The site on this target, a cupin from a Chloroflexota bacterium (possibly one domain of a larger protein), poses a mixed chemical problem. Its strands and loops place aromatic and aliphatic side chains among arginines, glutamates and exposed backbone, so a binder has to cover nonpolar surface without stranding polar groups. The structures and binding effects described here may be plausible, but all are computed and none is measured.

Target sequence: MEPATGLEQFFDAAERLVADHGANPATFARIGNLLRIVAADGTLIDESRLDALHQSSAQATILGHGPTGSTLMLGRFSAEAPTPVHNHNSWGVICVVRGRDRHTLWRRQDDGSRVGQAQLQIIETRELAPGDVAWFPDVPADIHSQQGIGEAAWELVYFGRDPNERPRLYFDPDTGRVEERAAVQRPA

Starting binder, a 66-residue minibinder with three helices: ELSKFDKYMRLYDKIYEKYKELAKESGNDDIDEDNEDYFYEAVKEVASENGEDSDSLVAYFASLLL

Modelled complex:
């Protein structure tokens, strides 16, 4: 019998929650609790793994995929500038591992009828400390940006669907521009 | 006169093409295995070629993985 890894156990539990209860805030909160367990497990997420992400100049890495294509990533966000505002074509659940993160959810205000144009409104901004959980809802509410506060932040991000499935949208709220680009992550 | 957004979207296109070249030159026929490393190397190379600060571009474009 091959032992299940802690990540295999996470994926099985998280995907079971979604299959049994649907992708909604109550389910996201329960997945967040599972992510806190992963974040606290020094055999899965240790200081050397976090340091390697910083020292290798890599800012994100895939930790694994579930049987349905759900994806867990470990990412690092700089304090020097926010991420671009972007979508994911999926909902996601976040747990901060190290540092503090400013997580901003956005909502599109326009009807999508003008090519290259999008008007966005901030829905909420939260400051997250280690162990704090947040999420972004599914399409079309899957638009967010993030920034480390005072220093970089490291976080686990669980996506309900493989983020490589479709091109992503990138938004410039200051000018109302939006553009589409291929996902950088591994092709299927 | 180009906005920061416009400049970065054009740089992204250069980065993506470089990333594919680096992954292919390594002999990795499956470009999905360690692609994060090739992506970050591509960002640094394109930053150098275009007179941009490498750390700033890495910080900006790494977030596109998440």
């Amino acid at each position: 019998m091959e032992p299940a890894t802690g990540l295999e156990q996470f994926f099985d539990a998280a995907e079971r929650l979604v299959a049994d209860h649907g992708a909604n805030p109550a389910t996201f909160a329960r997945i967040g609790n599972l992510l806190r367990i992963v974040a606290a497990d020094g055999t899965l997420i240790d200081e050397s793994r976090l340091d390697a992400l910083h020292q290798s100049s890599a800012q994100a890495t895939i930790l694994g995929h579930g049987p349905t294509g759900s994806t867990l990533m470990l990412g690092r966000f700089s304090a020097e500038a926010p991420t671009p505002v972007h979508n994911h074509n999926s909902w996601g659940v976040i747990c901060v591992v190290r540092g503090r993160d400013r997580h901003t959810l956005w909502r599109r205000q326009d009807d999508g009828s003008r090519v290259g144009q999008a008007q966005l409104q901030i829905i909420e901004t939260r400051e997250l400390a280690p162990g704090d959980v947040a999420w972004f809802p599914d399409v079309p509410a899957d638009i967010h940006s993030q920034q480390g506060i005072g220093e970089a932040a490291w976080e686990l991000v669980y996506f309900g669907r493989d983020p490589n499935e479709r091109p992503r949208l990138y938004f410039d709220p200051d000018t109302g521009r939006v553009e589409e680009r291929a996902a950088v992550q591994r092709p299927a | 006169e180009l906005s920061k957004f416009d400049k970065y979207m054009r740089l992204y296109d250069k980065i993506y093409e470089k990333y594919k070249e680096l992954a292919k030159e390594s002999g990795n026929d499956d470009i999905d295995e360690d692609n994060e490393d090739y992506f970050y190397e591509a960002v640094k190379e394109v930053a150098s070629e275009n007179g941009e600060d490498s750390d700033s571009l890495v910080a900006y474009f790494a977030s596109l993985l998440l």

Helix 1 of the binder lies along the target's Y170 to V184. Helix 2 meets the target's S57 to T61 and R186, while helix 3 and the tail reach target residues including Q59, F77 and P84. Each variant is made from the best design so far, the incumbent, and compared with it.

## Variant 1: D6P and E36P

The flag on D6P with E36P is a large predicted loss of affinity. Binder D6 forms a salt bridge with target R177, and binder E36 pairs with target R186 while resting on T61. The variant has no reliable modelled pose. Proline removes each charge and lacks the amide hydrogen a helix needs, so lost ion pairs, disturbed helices or both could be responsible.

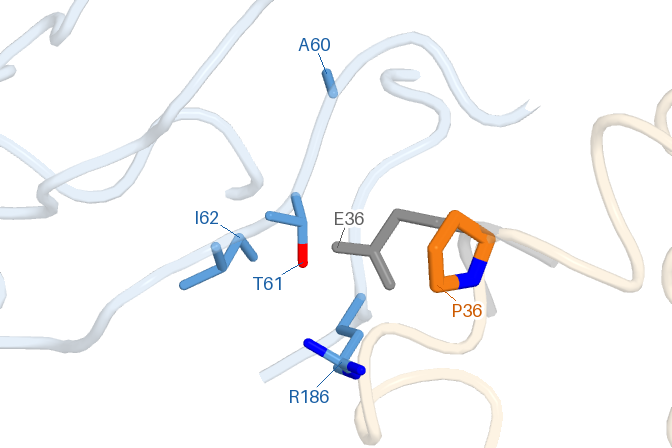
E36P laid onto the earlier pose near target A60, T61, I62 and R186, with the old side chain gray, the new one orange and target residues blue. Here and below, any dashes link polar atoms that lie close in one sampled model; the text goes by what most predictions agree on, which may be fewer bonds.

## Variant 2: F5Y and Y60S

Together, F5Y and Y60S lower predicted affinity. Binder F5 nestles against target Y170, F171, D172, R177 and E179, and binder Y60 covers target P84. No convincing pose emerges for the variant. An added hydroxyl may crowd the first site, and serine may leave the second uncovered, but the effects cannot be separated.

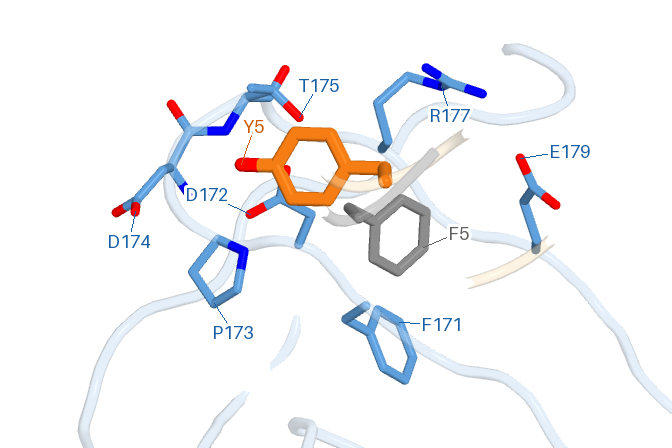
F5Y laid onto the earlier pose, with target F171, D172, R177 and E179.

## Variant 3: D6E and Y38D

D6E with Y38D amounts to a neutral change in predicted binding. The longer glutamate keeps the salt bridge to target R177, adds packing against it and avoids the aspartate's close approach to E179. Meanwhile, binder R10 comes near target R181, a like charge. Binder position 38 has no lasting target contact either way. The incumbent stays.

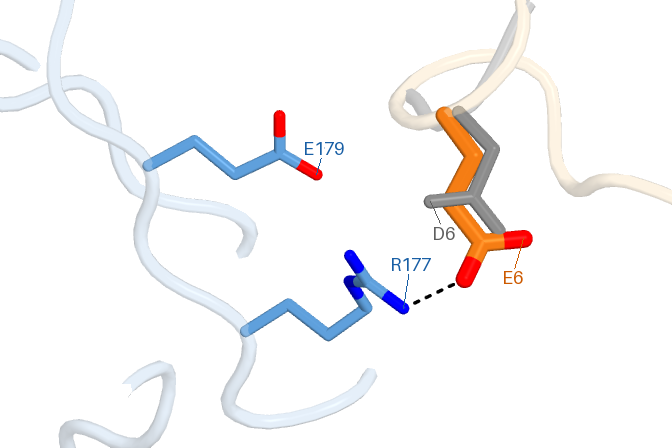
D6E beside target R177 and E179.

## Variant 4: F5L

Benchmarked against the incumbent, F5L ranks far lower for predicted binding. The phenyl ring's contacts around target Y170 and F171 give way to a complex that cannot be placed with confidence. Leucine is also hydrophobic, so this single edit suggests that the site needs the breadth and flatness of the ring.

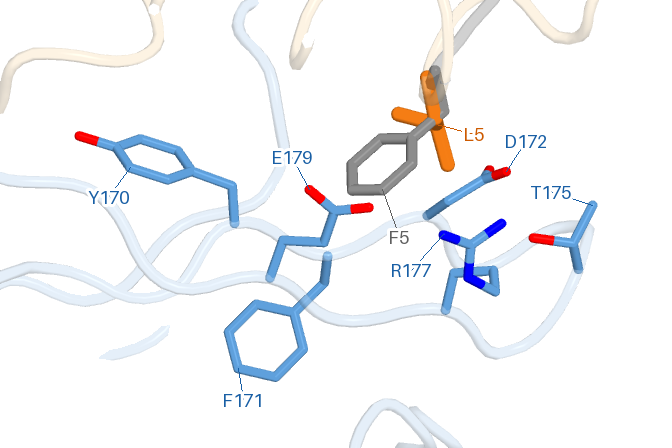
F5L laid onto the earlier pose, with target Y170, F171, D172, R177 and E179.

## Variant 5: K44R and A62E

With K44R and A62E, modelled recognition of the target is poorer. Binder K44 has no regular target partner, whereas binder A62 sits against target Q59. The variant's pose is uncertain. Putting a carboxylate where a methyl group packs could carry a desolvation cost, although the arginine may also contribute.

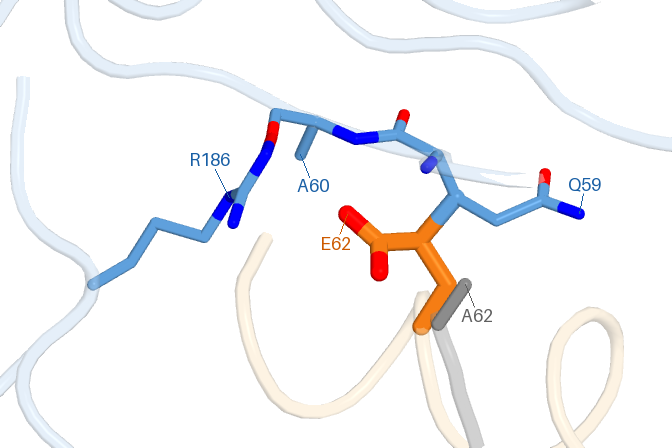
A62E with target Q59, A60 and R186.

## Variant 6: I31P and L64V

Taken as a whole, the I31P and L64V variant is predicted to bind more tightly than the incumbent. Binder position 31 lies in a loop and makes no sustained target contact before or after. At binder position 64, leucine's packing on target P84 and Y170 is exchanged for valine's on V184. These contacts do not clearly explain the gain, and proline might help by stiffening the loop. Both edits carry forward.

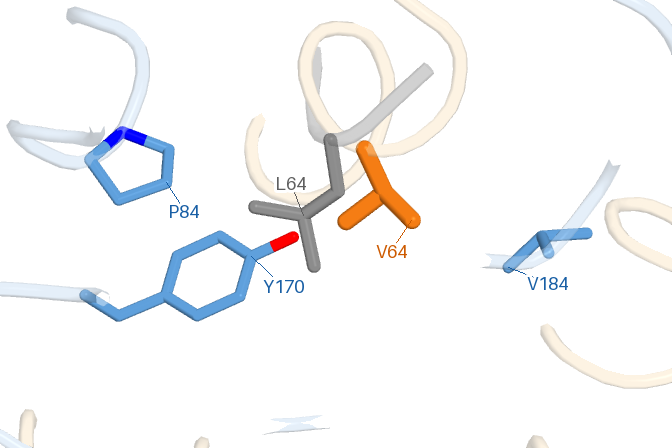
L64V among target P84, Y170 and V184.

## Variant 7: V64F

The flag on V64F is a predicted affinity gain. Where valine touches target V184, phenylalanine reaches P84 and Y170, and an aromatic ring plausibly fits well against proline and tyrosine rings. Elsewhere, binder Y40 regains hydrogen bonds to the backbone of target Q59 and A60, while binder Y16 loses touch with target V184. This variant becomes the incumbent.

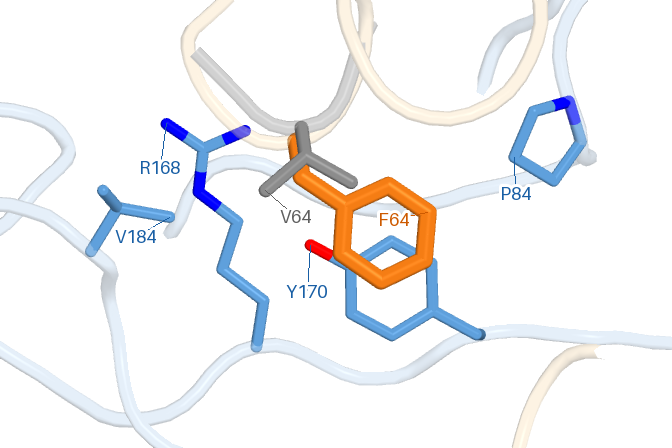
V64F among target P84, R168, Y170 and V184.

## Variant 8: Y16N and A62L

The combination of Y16N and A62L reduces expected affinity. Binder Y16 leans on target A182, a contact that asparagine does not maintain. Leucine at binder position 62 touches target Q59, just as alanine does. Helix 2 also loses hydrogen bonds to the target backbone, from E36 to target I62 and from Y40 to target Q59 and A60. Either edit could account for the decline.

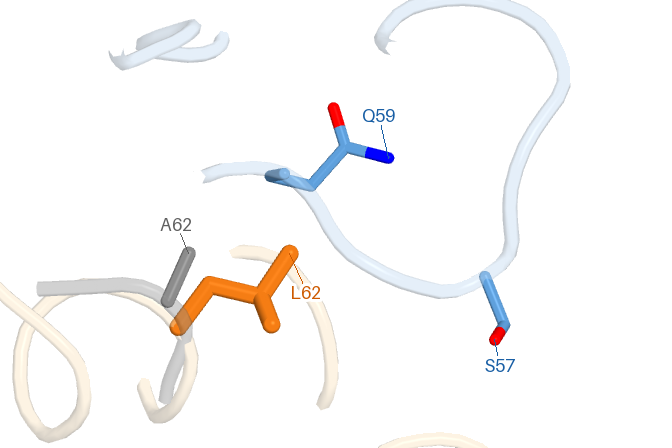
A62L beside target S57 and Q59.

## Variant 9: F64M

F64M is a predicted setback. Methionine retains the contact with target Y170 but gives up P84, which binder S63 now touches. A flexible, narrow side chain probably bridges the two target rings less well than a rigid phenyl group.

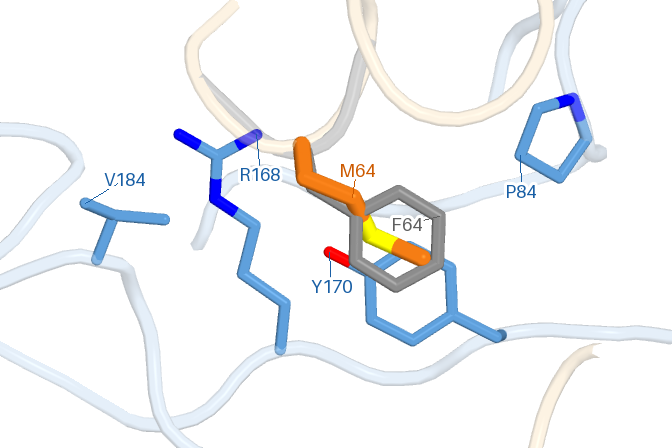
F64M among target P84, R168, Y170 and V184.

## Variant 10: Y12Q and D13G

Set against the incumbent, Y12Q with D13G ranks far lower for predicted binding. Binder Y12 packs against target R181 and hydrogen-bonds to the backbone of A182, while binder D13 forms a salt bridge with the same arginine. No dependable pose remains. The edits remove both a ring and a countercharge from around R181, and glycine may loosen helix 1, so their shares of the loss are unknown.

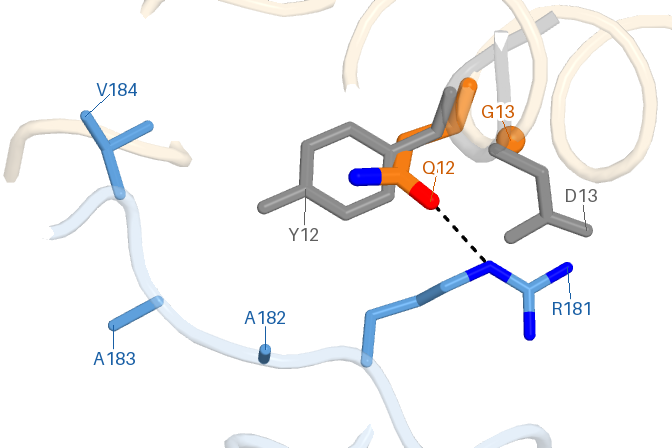
Y12Q and D13G beside target R181, A182, A183 and V184.

## Variant 11: F64T

In the F64T variant, predicted recognition of the target is weaker. Threonine makes a backbone hydrogen bond with target R168 but gives up the packing on P84 and Y170. Binder L65 loses its own bond to R168, and binder Y40 loses its bond to the backbone of target Q59. The new polar contact apparently cannot replace what the ring provides.

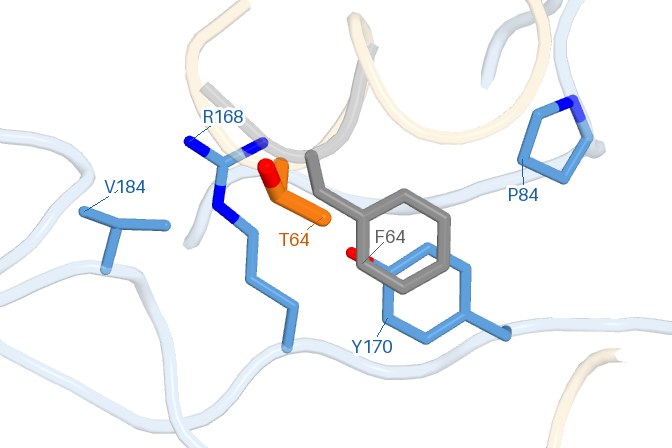
F64T among target P84, R168, Y170 and V184.

## Variant 12: Y60N

On its own, Y60N is expected to bind less tightly than the incumbent. Binder Y60 lies against target P84, whereas asparagine only grazes A81, P82 and P84. This nonpolar loop surface seems to favor a broad side chain over a short amide.

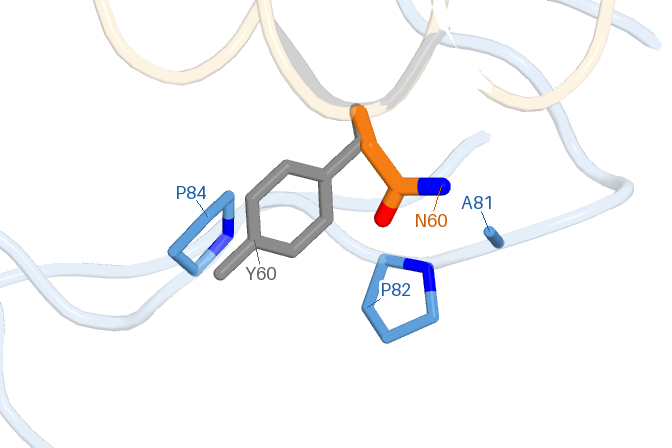
Y60N near target A81, P82 and P84.

## Variant 13: Y40L and F64Y

Y40L with F64Y is flagged for a predicted affinity loss. Leucine at binder position 40 touches target S57 and A58, giving up tyrosine's packing on Q59 and its hydrogen bonds to the Q59 and A60 backbone. Tyrosine at binder position 64 still covers target P84 and Y170. Hydrogen bonds from binder E36 to target T61 and from binder L65 to target R168 disappear. Position 40 changes more visibly, but the added hydroxyl at 64 may also cost something.

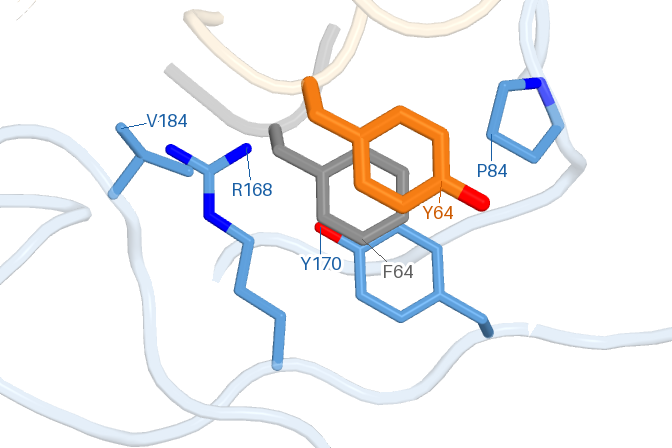
F64Y among target P84, R168, Y170 and V184.

## Variant 14: Y40F

Y40F raises predicted affinity. Removing the hydroxyl removes the hydrogen bonds to the backbone of target Q59 and A60, yet the ring keeps its packing on A58 and Q59 and extends it to A60. Those bonds may never have repaid the cost of stripping water from the hydroxyl. Their loss in earlier variants therefore need not explain those results. This variant takes over as incumbent.

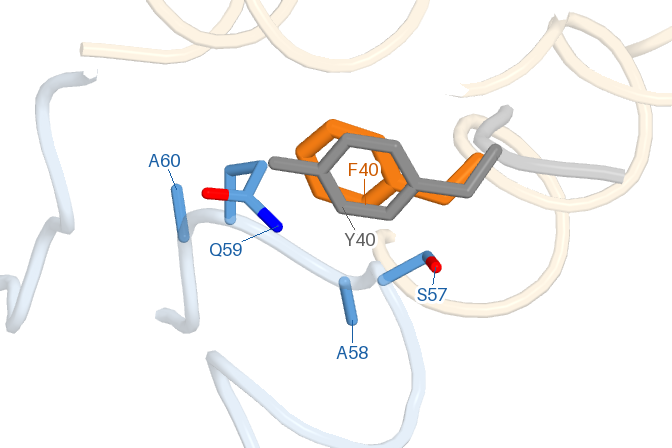
Y40F beside target S57, A58, Q59 and A60.

## Variant 15: S56A and A62I

S56A with A62I is a predicted improvement. Binder position 56 goes from no lasting contact to brushing target A81. Isoleucine at binder position 62 keeps target Q59 and adds A60 and F77, plausibly filling nonpolar space that leucine did not reach in variant 8.

The surroundings shift too. Binder E36 gains target A60 and binder F40 gains target S57, while the binder's last two leucines leave A60, and L66 also leaves target G75. Binder D53 approaches the like-charged target E80. Isoleucine is the more obvious contributor, but alanine could stabilize helix 3. Both edits carry forward.

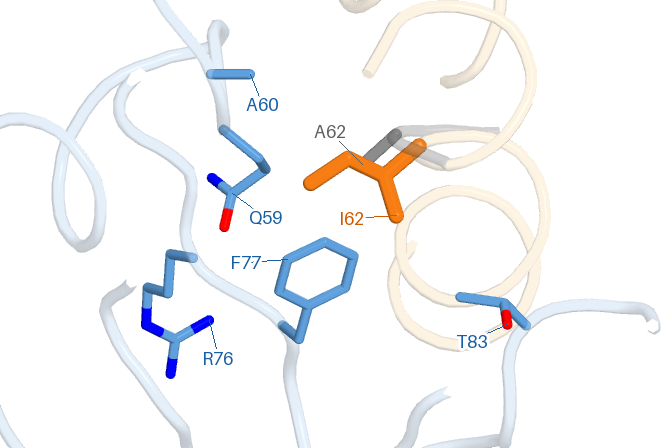
A62I among target Q59, A60, R76, F77 and T83.

## Variant 16: F64K

Compared with the incumbent, F64K ranks far lower for predicted binding. By now binder F64 packs against target Y170 and R181 and shares a backbone hydrogen bond with V184. With lysine, the complex has no trustworthy pose. Losing the ring while bringing a positive charge near target R168 and R181 is a likely cause.

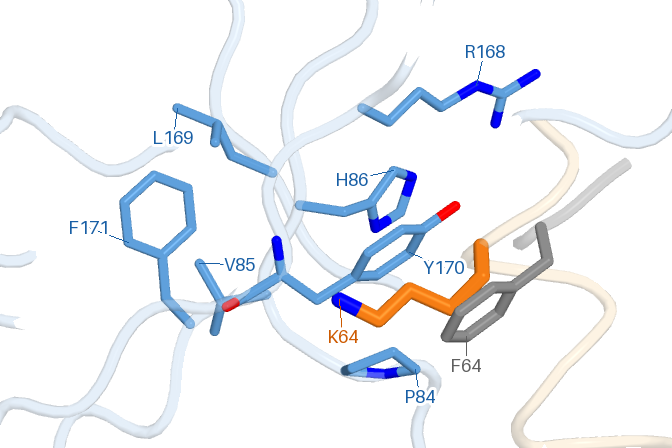
F64K laid onto the earlier pose, with target P84, H86, R168 and Y170.

## Variant 17: A59G and S63G

With A59G and S63G, modelled recognition of the target is about the same. Binder position 59 trades packing on target A81 for glancing contacts with S78, A81, P82 and T83. Binder position 63 loses its packing on target T83 and H86, and its backbone hydrogen bonds move from R168 and Y170 to H86 and R168.

Nearby, binder F64 regains target P84, binder L66 gains backbone bonds with target H86 and H88, and binder L65 loses its bond with target N164. Binder D53 moves away from target E80. These changes may roughly cancel, and the incumbent stays.

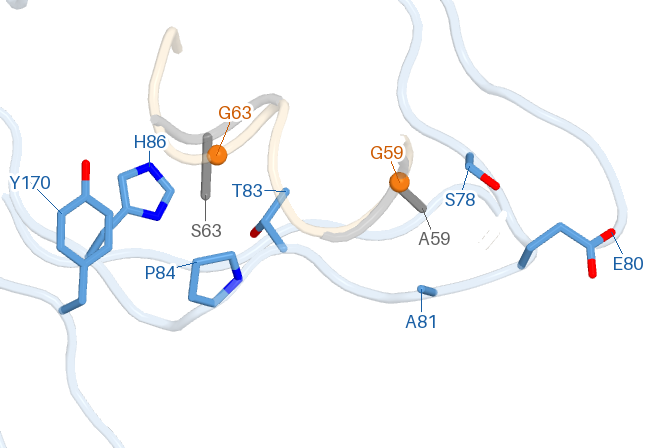
S63G and A59G with target S78, A81, T83, P84, H86 and Y170.

## Variant 18: D6E and A59G

The D6E and A59G variant is expected to bind about as tightly as the incumbent. Glutamate again preserves the salt bridge with target R177, glycine again skims the target around A81, and binder L65 picks up target M73. Each edit has now appeared in two neutral pairs, which suggests that both are tolerated. Neither is kept.

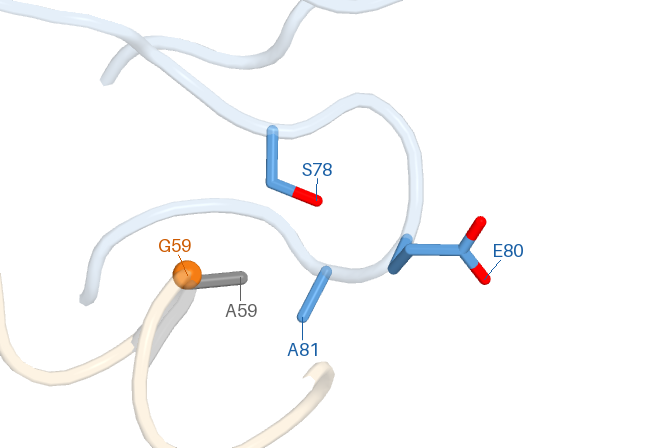
A59G near target S78, E80 and A81.

## What this target asks of a binder

The best design is variant 15, which carries I31P, Y40F, S56A, A62I and L64F relative to the start. Its predicted binding is far better, and its modelled interface is confident.

Final binder: ELSKFDKYMRLYDKIYEKYKELAKESGNDDPDEDNEDYFFEAVKEVASENGEDSDALVAYFISFLL

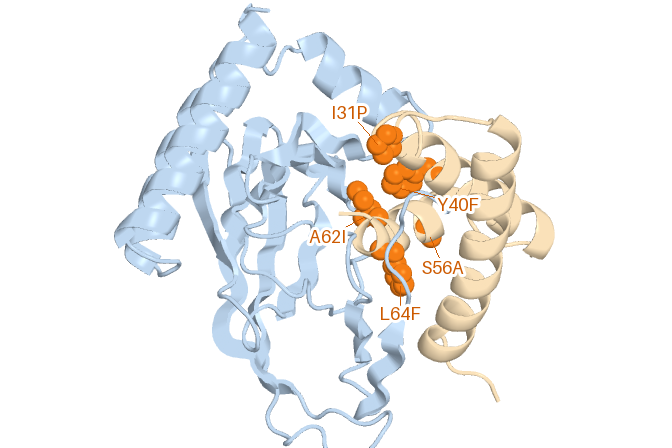
The whole final complex, with the target pale blue, the binder pale orange and side chains that differ from the start shown as orange spheres.

The predictions favor aromatic rings at several binder positions. Single edits support phenylalanine over leucine at 5, against target Y170 and F171, and phenylalanine over valine, methionine, threonine or lysine at 64, also against Y170. They favor tyrosine over asparagine at 60, on target P84, and phenylalanine over tyrosine at 40, along the target's S57 to A60 stretch. Isoleucine appears to suit binder position 62, reaching target F77, though that evidence comes from a paired edit.

The favored designs also keep an acid at binder position 6 for target R177, and Y12 and D13 around target R181. The binder's untested L65 and L66 complete the modelled interface, with backbone bonds to target R168 and with L66 against target M73, F77, V157 and F159. Binder positions 38, 59 and 63 seem more forgiving.

The predictions argue against shrinking the interface rings and against a positive charge at binder position 64. Less directly, they warn against prolines in the contacting helices and against stripping target R181 of its partners.